# Designing a Minibinder Against a Bacterial DUF1653 Protein

The target is a bacterial protein containing a DUF1653 domain. Its binding site combines strand residues, mostly hydrophobic, with loops that offer nonpolar side chains, backbone hydrogen-bonding groups and a glutamate.

Target sequence: MNKGDDKPNYPAAGVYEHYKSAPTDRRYYQVLGTARHTETDEALVVYVPLYVTPEHTGLRLQVRPLAMFCETVQHNGKTIPRFQYIGPEL

Starting binder, a 93-residue helical minibinder: SAERERMQALYLAMLRVVLRLAVNPGAARDFRRNARRKARRYRLSPEQILGLGSIEPARLRALILRAQGPTMEETLREIQRLVREGAEAARNQ

Backbone model:
């Protein structure tokens, strides 16, 4: 198994903003890195939301498939990233 | 409630620093050397920033890797404990 033959396009660690983020309800995420799902071989982006909700108040270490994290969406007539890189910190 | 809102703001401010330093331990020096500037950016006290910047990175990563269980209150208490230890260590330098 030759790990060095694959060059996936992994998102940089740092802060990202979800496309549905709004001035009154900012949706920022701290990306920590990527992981591999051992059963499906799918790359997963690992992150922590930088906001709380009534339903989820603790530290939430979450994952999302790499392809879905990196895709673009149609929003208000524009093609934009689902998650937009903001920088290494807010 | 006003108390809960203040707790949420403090938690999120400290969490932002914890996540930054856990992923990029090299940034800790900047936090220690520029505590007043970082305090304004993160809306924390300079002592809190100094404490956060003085915590061993492995302890920050261990806190993050607890994937389940702790509430915001429990997590904040643990962060604050580590901050006090870090600030004390910095004063003993």
């Amino acid at each position: 198994m030759n790990k060095g033959d694959d060059k996936p396009n992994y998102p940089a660690a740092g802060v990202y903003e979800h496309y549905k983020s709004a001035p009154t309800d900012r949706r920022y995420y701290q990306v920590l890195g990527t992981a591999r799902h051992t059963e499906t071989d799918e790359a997963l982006v690992v992150y922590v939301p930088l906001y709380v909700t009534p339903e989820h108040t603790g530290l939430r270490l979450q994952v999302r498939p790499l392809a879905m994290f990196c895709e673009t969406v149609q929003h208000n007539g524009k093609t934009i990233p689902r998650f937009q890189y903001i920088g290494p910190e807010l | 409630s006003a108390e809960r809102e203040r707790m949420q703001a403090l938690y999120l401010a400290m969490l932002r620093v914890v996540l930054r330093l856990a992923v990029n331990p090299g940034a800790a020096r900047d936090f220690r050397r520029n505590a007043r500037r970082k305090a304004r950016r993160y809306r924390l006290s300079p002592e809190q920033i100094l404490g956060l910047g003085s915590i061993e990175p492995a302890r920050l990563r261990a806190l993050i890797l607890r994937a389940q269980g702790p509430t915001m209150e429990e997590t904040l208490r643990e962060i604050q404990r580590l901050v006090r230890e870090g600030a004390e260590a910095a004063r003993n330098q």

All structures and binding effects described here are computed predictions, not experimental findings.

At the start, binder helix 1 lies across the site, from target V52 and L59 to target L32 and P88, while helix 3 meets target E89 and L90. Each round mutates the best design so far, called the reference, and is compared with it. Residues belong to the binder unless labelled as the target's.

## Round 1: E5R

For E5R, predicted binding to the target is steady. Neither glutamate nor arginine makes a lasting contact from this helix 1 position, which probably explains why reversing the charge matters so little. L12 picks up packing against target L50, but the starting design remains the reference.

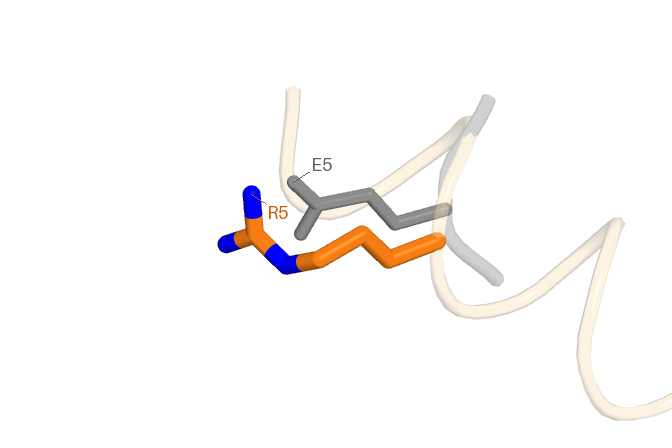
E5R, with no target residue near enough to draw; close-ups show old side chains in gray, new ones in orange and target residues in blue. Dashes in these pictures mark polar contacts in a single prediction; only those that persist from model to model count as bonds in the text.

## Round 2: R20Y and A89V

Within the binder, the R20Y and A89V changes increase predicted affinity. On helix 1, R20 packs against target P88 and forms a salt bridge with target E89. Tyrosine gives up the salt bridge and packs against both residues, as suits a broad, flat ring. R41 also gains a hydrogen bond to the backbone of target E89.

Binder position 89, in helix 6, makes no stable contact as alanine or valine. Neither mutation can be credited alone, and both enter the new reference.

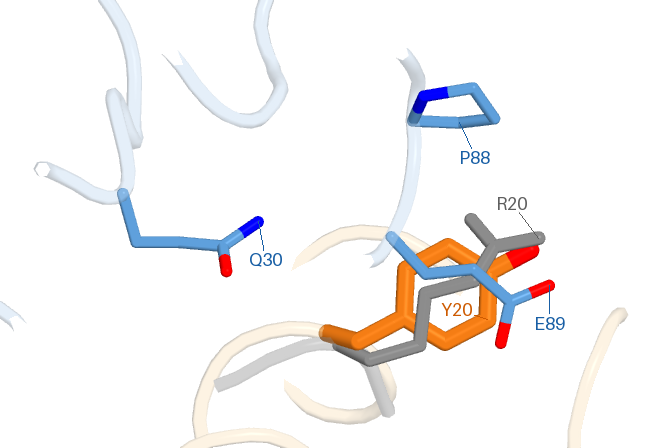
R20Y beside target Q30, P88 and E89.

## Round 3: L15F and Y20L

It would seem that L15F with Y20L leaves predicted affinity far lower. In the reference, L15 on helix 1 rests against target L50 and L59, and Y20 covers target P88 and E89. The mutant has no reliable bound arrangement, so its contacts cannot be read. Phenylalanine may crowd the leucines, or the smaller residue 20 may pack poorly. The pair is discarded.

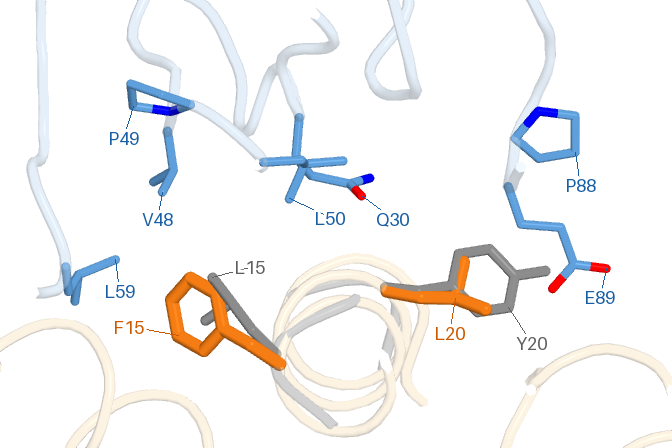
L15F and Y20L with target Q30, V48, P49, L50, L59, P88 and E89.

## Round 4: R41E

With the reference as the baseline, R41E lowers predicted affinity. From helix 3, R41 packs against target E89, forms a salt bridge with it, and hydrogen-bonds to the backbone of target E89 and L90. Glutamate keeps none of this, plausibly because it cannot donate those hydrogen bonds and is repelled by the target's carboxylate. A new backbone hydrogen bond between M72 and target T57 does not compensate, and R41 stays.

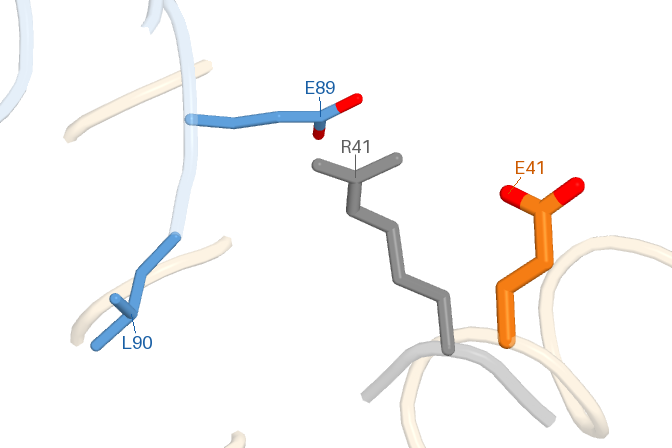
R41E near target E89 and L90.

## Round 5: Y20K and K38Y

Y20K and K38Y probably leave the binder holding the target less tightly, according to the prediction. K20 forms a salt bridge with target E89 but loses target P88, while Y38 on helix 3 gives up the lysine's salt bridge to that same glutamate. V23 no longer packs on target L32, and R41 loses its bond to the target E89 backbone.

Despite gains between M72 and target T57 and between T75 and target L59, the pair is dropped. Salt bridges to one residue may not be interchangeable.

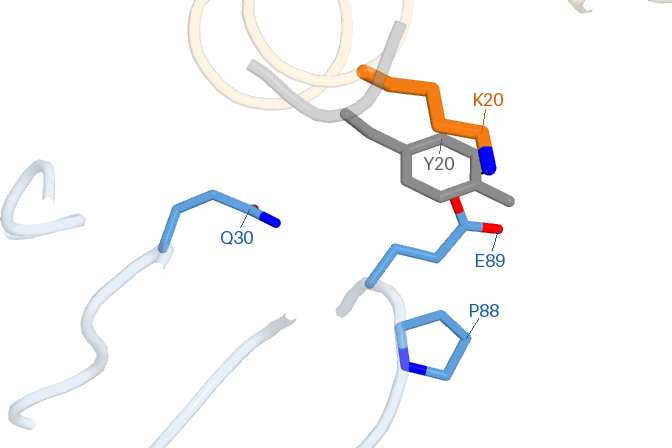
Y20K beside target Q30, P88 and E89.

## Round 6: Y11H and L12V

For Y11H with L12V, predicted binding is much weaker. On helix 1, Y11 packs against target V52 and hydrogen-bonds to the backbone of target L59, whereas histidine packs only against target G58. V12 keeps target L50 but loses the leucine's contact with target Y51. Both replacements are shorter and may simply lack the reach. Neither is kept.

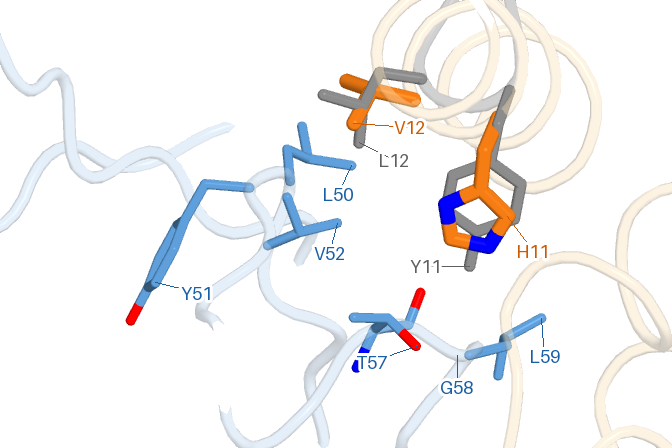
Y11H and L12V with target L50, Y51, V52, T57, G58 and L59.

## Round 7: Y42L

Within the binder, the Y42L change sharply decreases predicted affinity. Y42 on helix 3 hydrogen-bonds to target E89; leucine has no hydroxyl and merely grazes target L90. The K38 salt bridge and the R41 bond to the target E89 backbone also disappear. This suggests that tyrosine holds the glutamate in place for its other partners, and Y42 is retained.

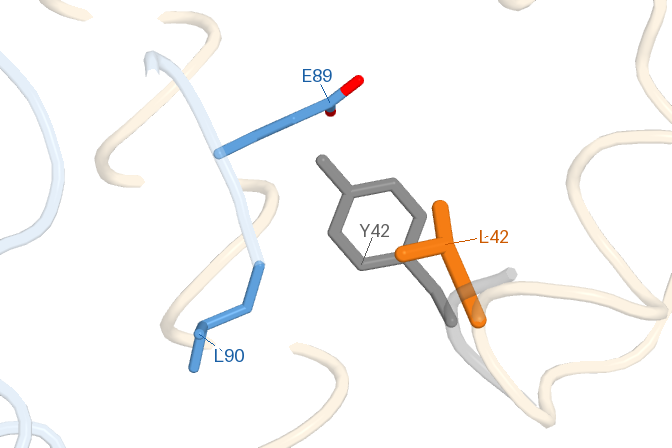
Y42L near target E89 and L90.

## Round 8: Q8R and I64L

It would seem that Q8R and I64L leave computed affinity much lower. On helix 1, arginine packs against target V52 just as glutamine does. On helix 5, I64 lightly touches target L32, L59 and L61, while leucine packs against target L32 alone. These modest differences do not explain so large a loss. The reference is unchanged.

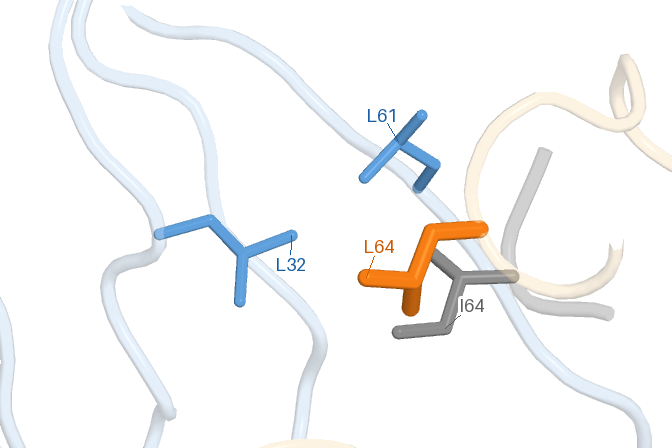
I64L beside target L32 and L61.

## Round 9: L12Y and A67S

Against the reference, L12Y with A67S greatly lowers predicted affinity. L12 normally packs on target L50 and Y51, and A67, in a loop, on target L59. No dependable pose emerges for the mutant. Both mutations bring hydroxyl groups to nonpolar contacts, and tyrosine adds bulk, so either could be responsible. Both are rejected.

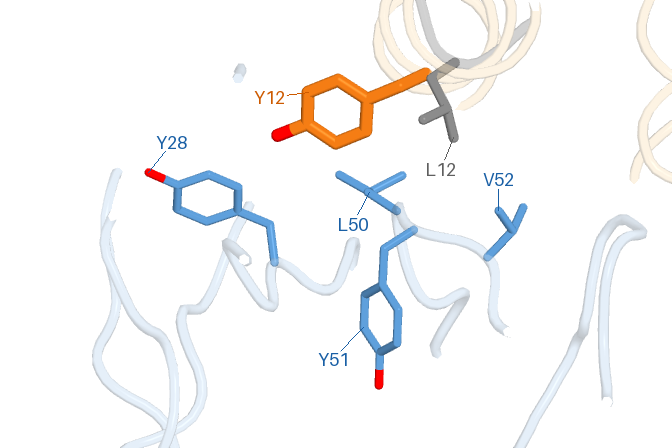
L12Y with target Y28, L50, Y51 and V52.

## Round 10: L12A and Y42H

L12A and Y42H probably leave the binder attached far less tightly in the model. Again the bound arrangement is uncertain. Alanine is likely too small to replace leucine against target L50 and Y51, and histidine may be too short to reproduce the hydrogen bond to target E89. Their effects cannot be separated, and neither is carried forward.

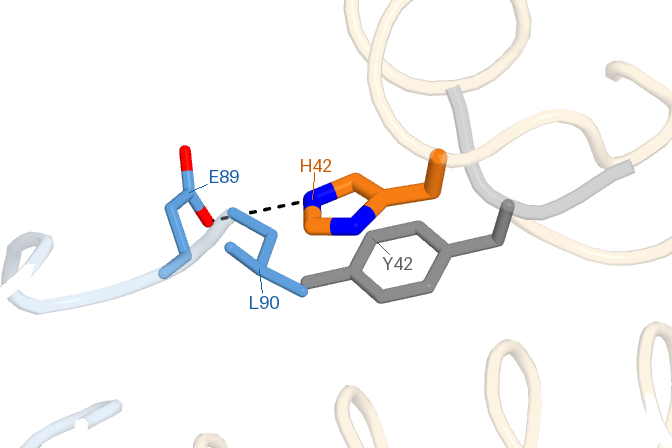
Y42H near target E89 and L90.

## Round 11: L63F

For L63F, predicted binding is stronger. This helix 5 residue only brushes target L59, whether leucine or phenylalanine. The gains lie elsewhere: Y11 now packs against target G58, and M72 forms a backbone hydrogen bond with target T57. The larger ring may act indirectly by adjusting the binder's own packing, although the contacts do not establish this. L63F joins the reference.

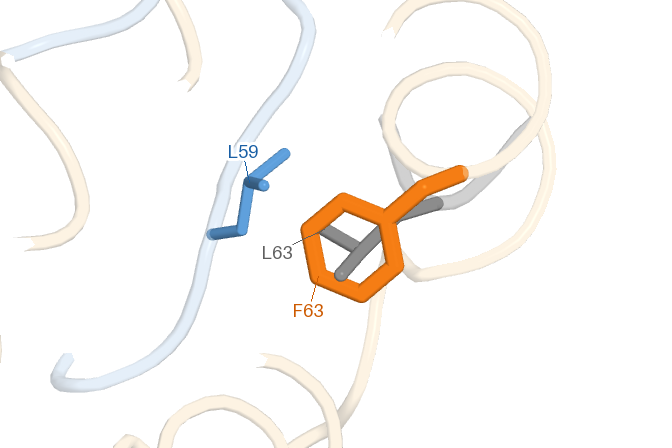
L63F beside target L59.

## Round 12: Y20R and G51A

Within the binder, the Y20R and G51A changes do not appreciably alter predicted affinity. Arginine trades the tyrosine's packing on target P88 and E89 for a salt bridge with the glutamate, against which Y42 now also packs. Position 51, in helix 4, has no lasting target contact either way. The reference stands.

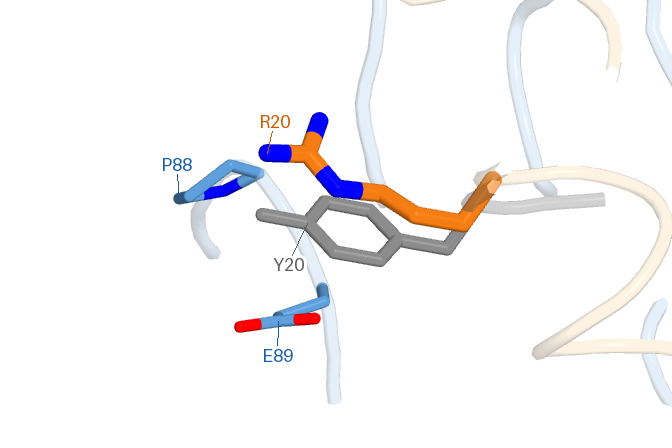
Y20R beside target P88 and E89.

## Round 13: Q68L

It would seem that Q68L leaves predicted affinity lower. The loop residue Q68 packs against target L61, and leucine keeps this contact while adding target R60. The contacts therefore do not explain the loss, though a polar side chain may suit this loop better. More packing is not necessarily an advantage, and Q68 stays.

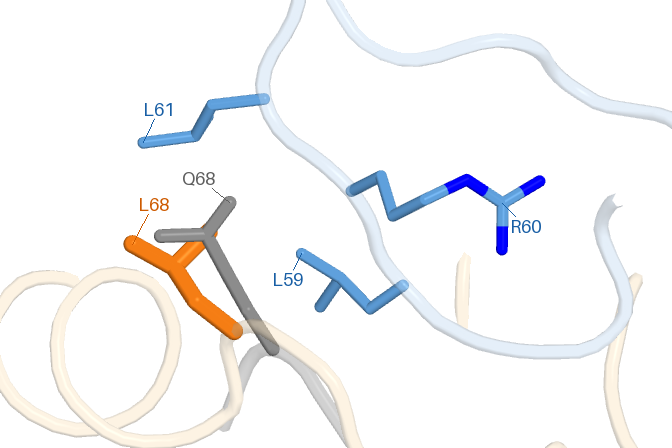
Q68L with target L59, R60 and L61.

## Round 14: Y20R

With the reference as the baseline, Y20R keeps predicted affinity about level. The salt bridge to target E89 again replaces packing on target P88 and E89. Because the mutation is now isolated, the two interactions appear comparable in this background, which cautions against crediting tyrosine alone in round 2. Y20 remains.

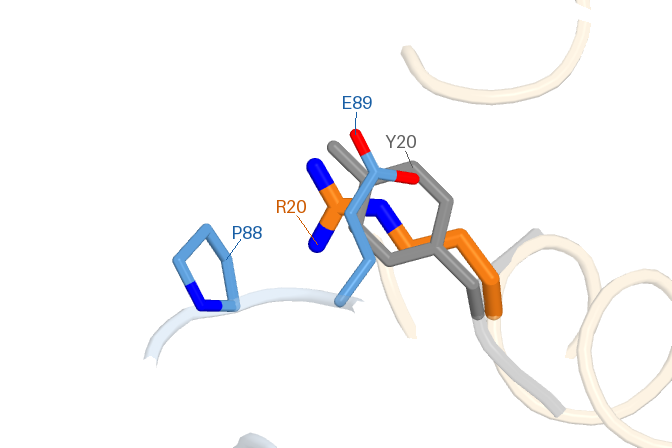
Y20R alone, with target P88 and E89.

## Round 15: P70M

P70M probably leaves the binder holding the target about as tightly, by the prediction. Both proline and methionine only skim target G58 from this loop. I64 and A67 gain packing against target L59, while M72 loses its backbone hydrogen bond to target T57. These shifts may offset each other, and the mutation is not adopted.

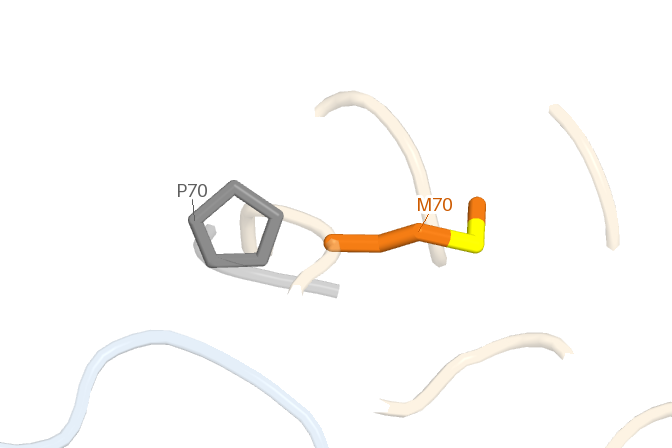
P70M, with no target residue close enough to show.

## Round 16: L12W

For L12W, predicted binding is far weaker. The leucine's packing against target L50 and Y51 gives way to a complex with no trustworthy pose. This single mutation shows that hydrophobicity is not enough here, and tryptophan is probably too bulky. Together with the valine, tyrosine and alanine variants, each accompanied by another mutation, it suggests a close fit for leucine, which is kept.

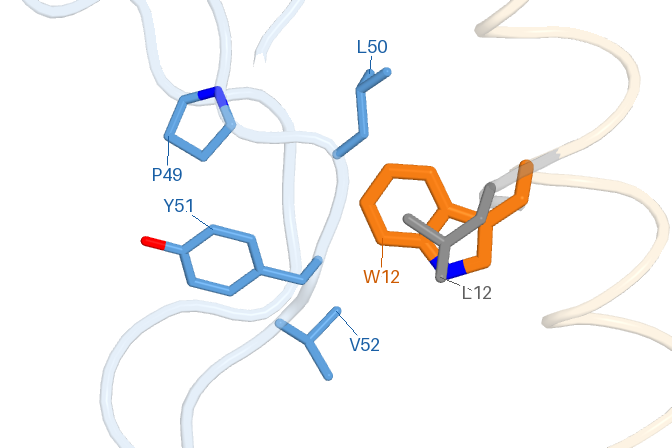
L12W with target P49, L50, Y51 and V52.

## Round 17: P70M and N92R

Within the binder, P70M and N92R leave predicted affinity essentially unaltered. M70 again skims target G58, A67 gains packing on target L59, and M72 loses its hydrogen bond to target T57. Position 92, in helix 6, makes no stable contact before or after, consistent with the small effect. Neither mutation is adopted.

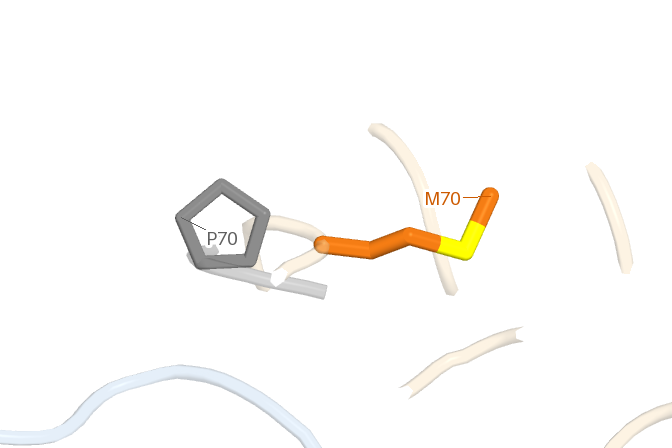
P70M, with no target residue within drawing range.

## The final design and what the target favors

The best design is the round 11 reference, carrying R20Y, L63F and A89V. It has a confidently modelled interface and is predicted to bind far better than the start.

Final sequence: SAERERMQALYLAMLRVVLYLAVNPGAARDFRRNARRKARRYRLSPEQILGLGSIEPARLRAFILRAQGPTMEETLREIQRLVREGAEVARNQ

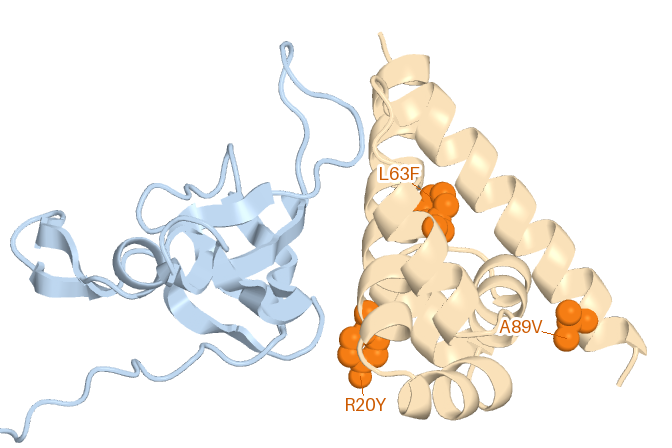
The final complex, with the target pale blue, the binder pale orange and side chains that differ from the start as orange spheres.

The predictions favor a closely fitted helix 1. Y11 reaches target V52, G58 and the L59 backbone, L12 sits against target L50 and Y51, and L15 against target L50 and L59. R16, L19 and V23 extend this face to target L90, V48 and L32, though they are never varied. Position 20 accepts either tyrosine for packing or arginine for a salt bridge.

Around target E89 and L90, the predictions favor positive charges and hydrogen-bond donors. R41 and Y42 have the clearest support, with K38 completing the group. At the edge of the interface, they favor phenylalanine at 63 and glutamine at 68, while the substitutions tried at 5, 51, 70 and 92 make little difference.

The changes to avoid, on these predictions, are resizing L12, placing an acid at 41, replacing Y42 with a side chain that cannot bond to target E89, and assuming that an added hydrophobic contact must help.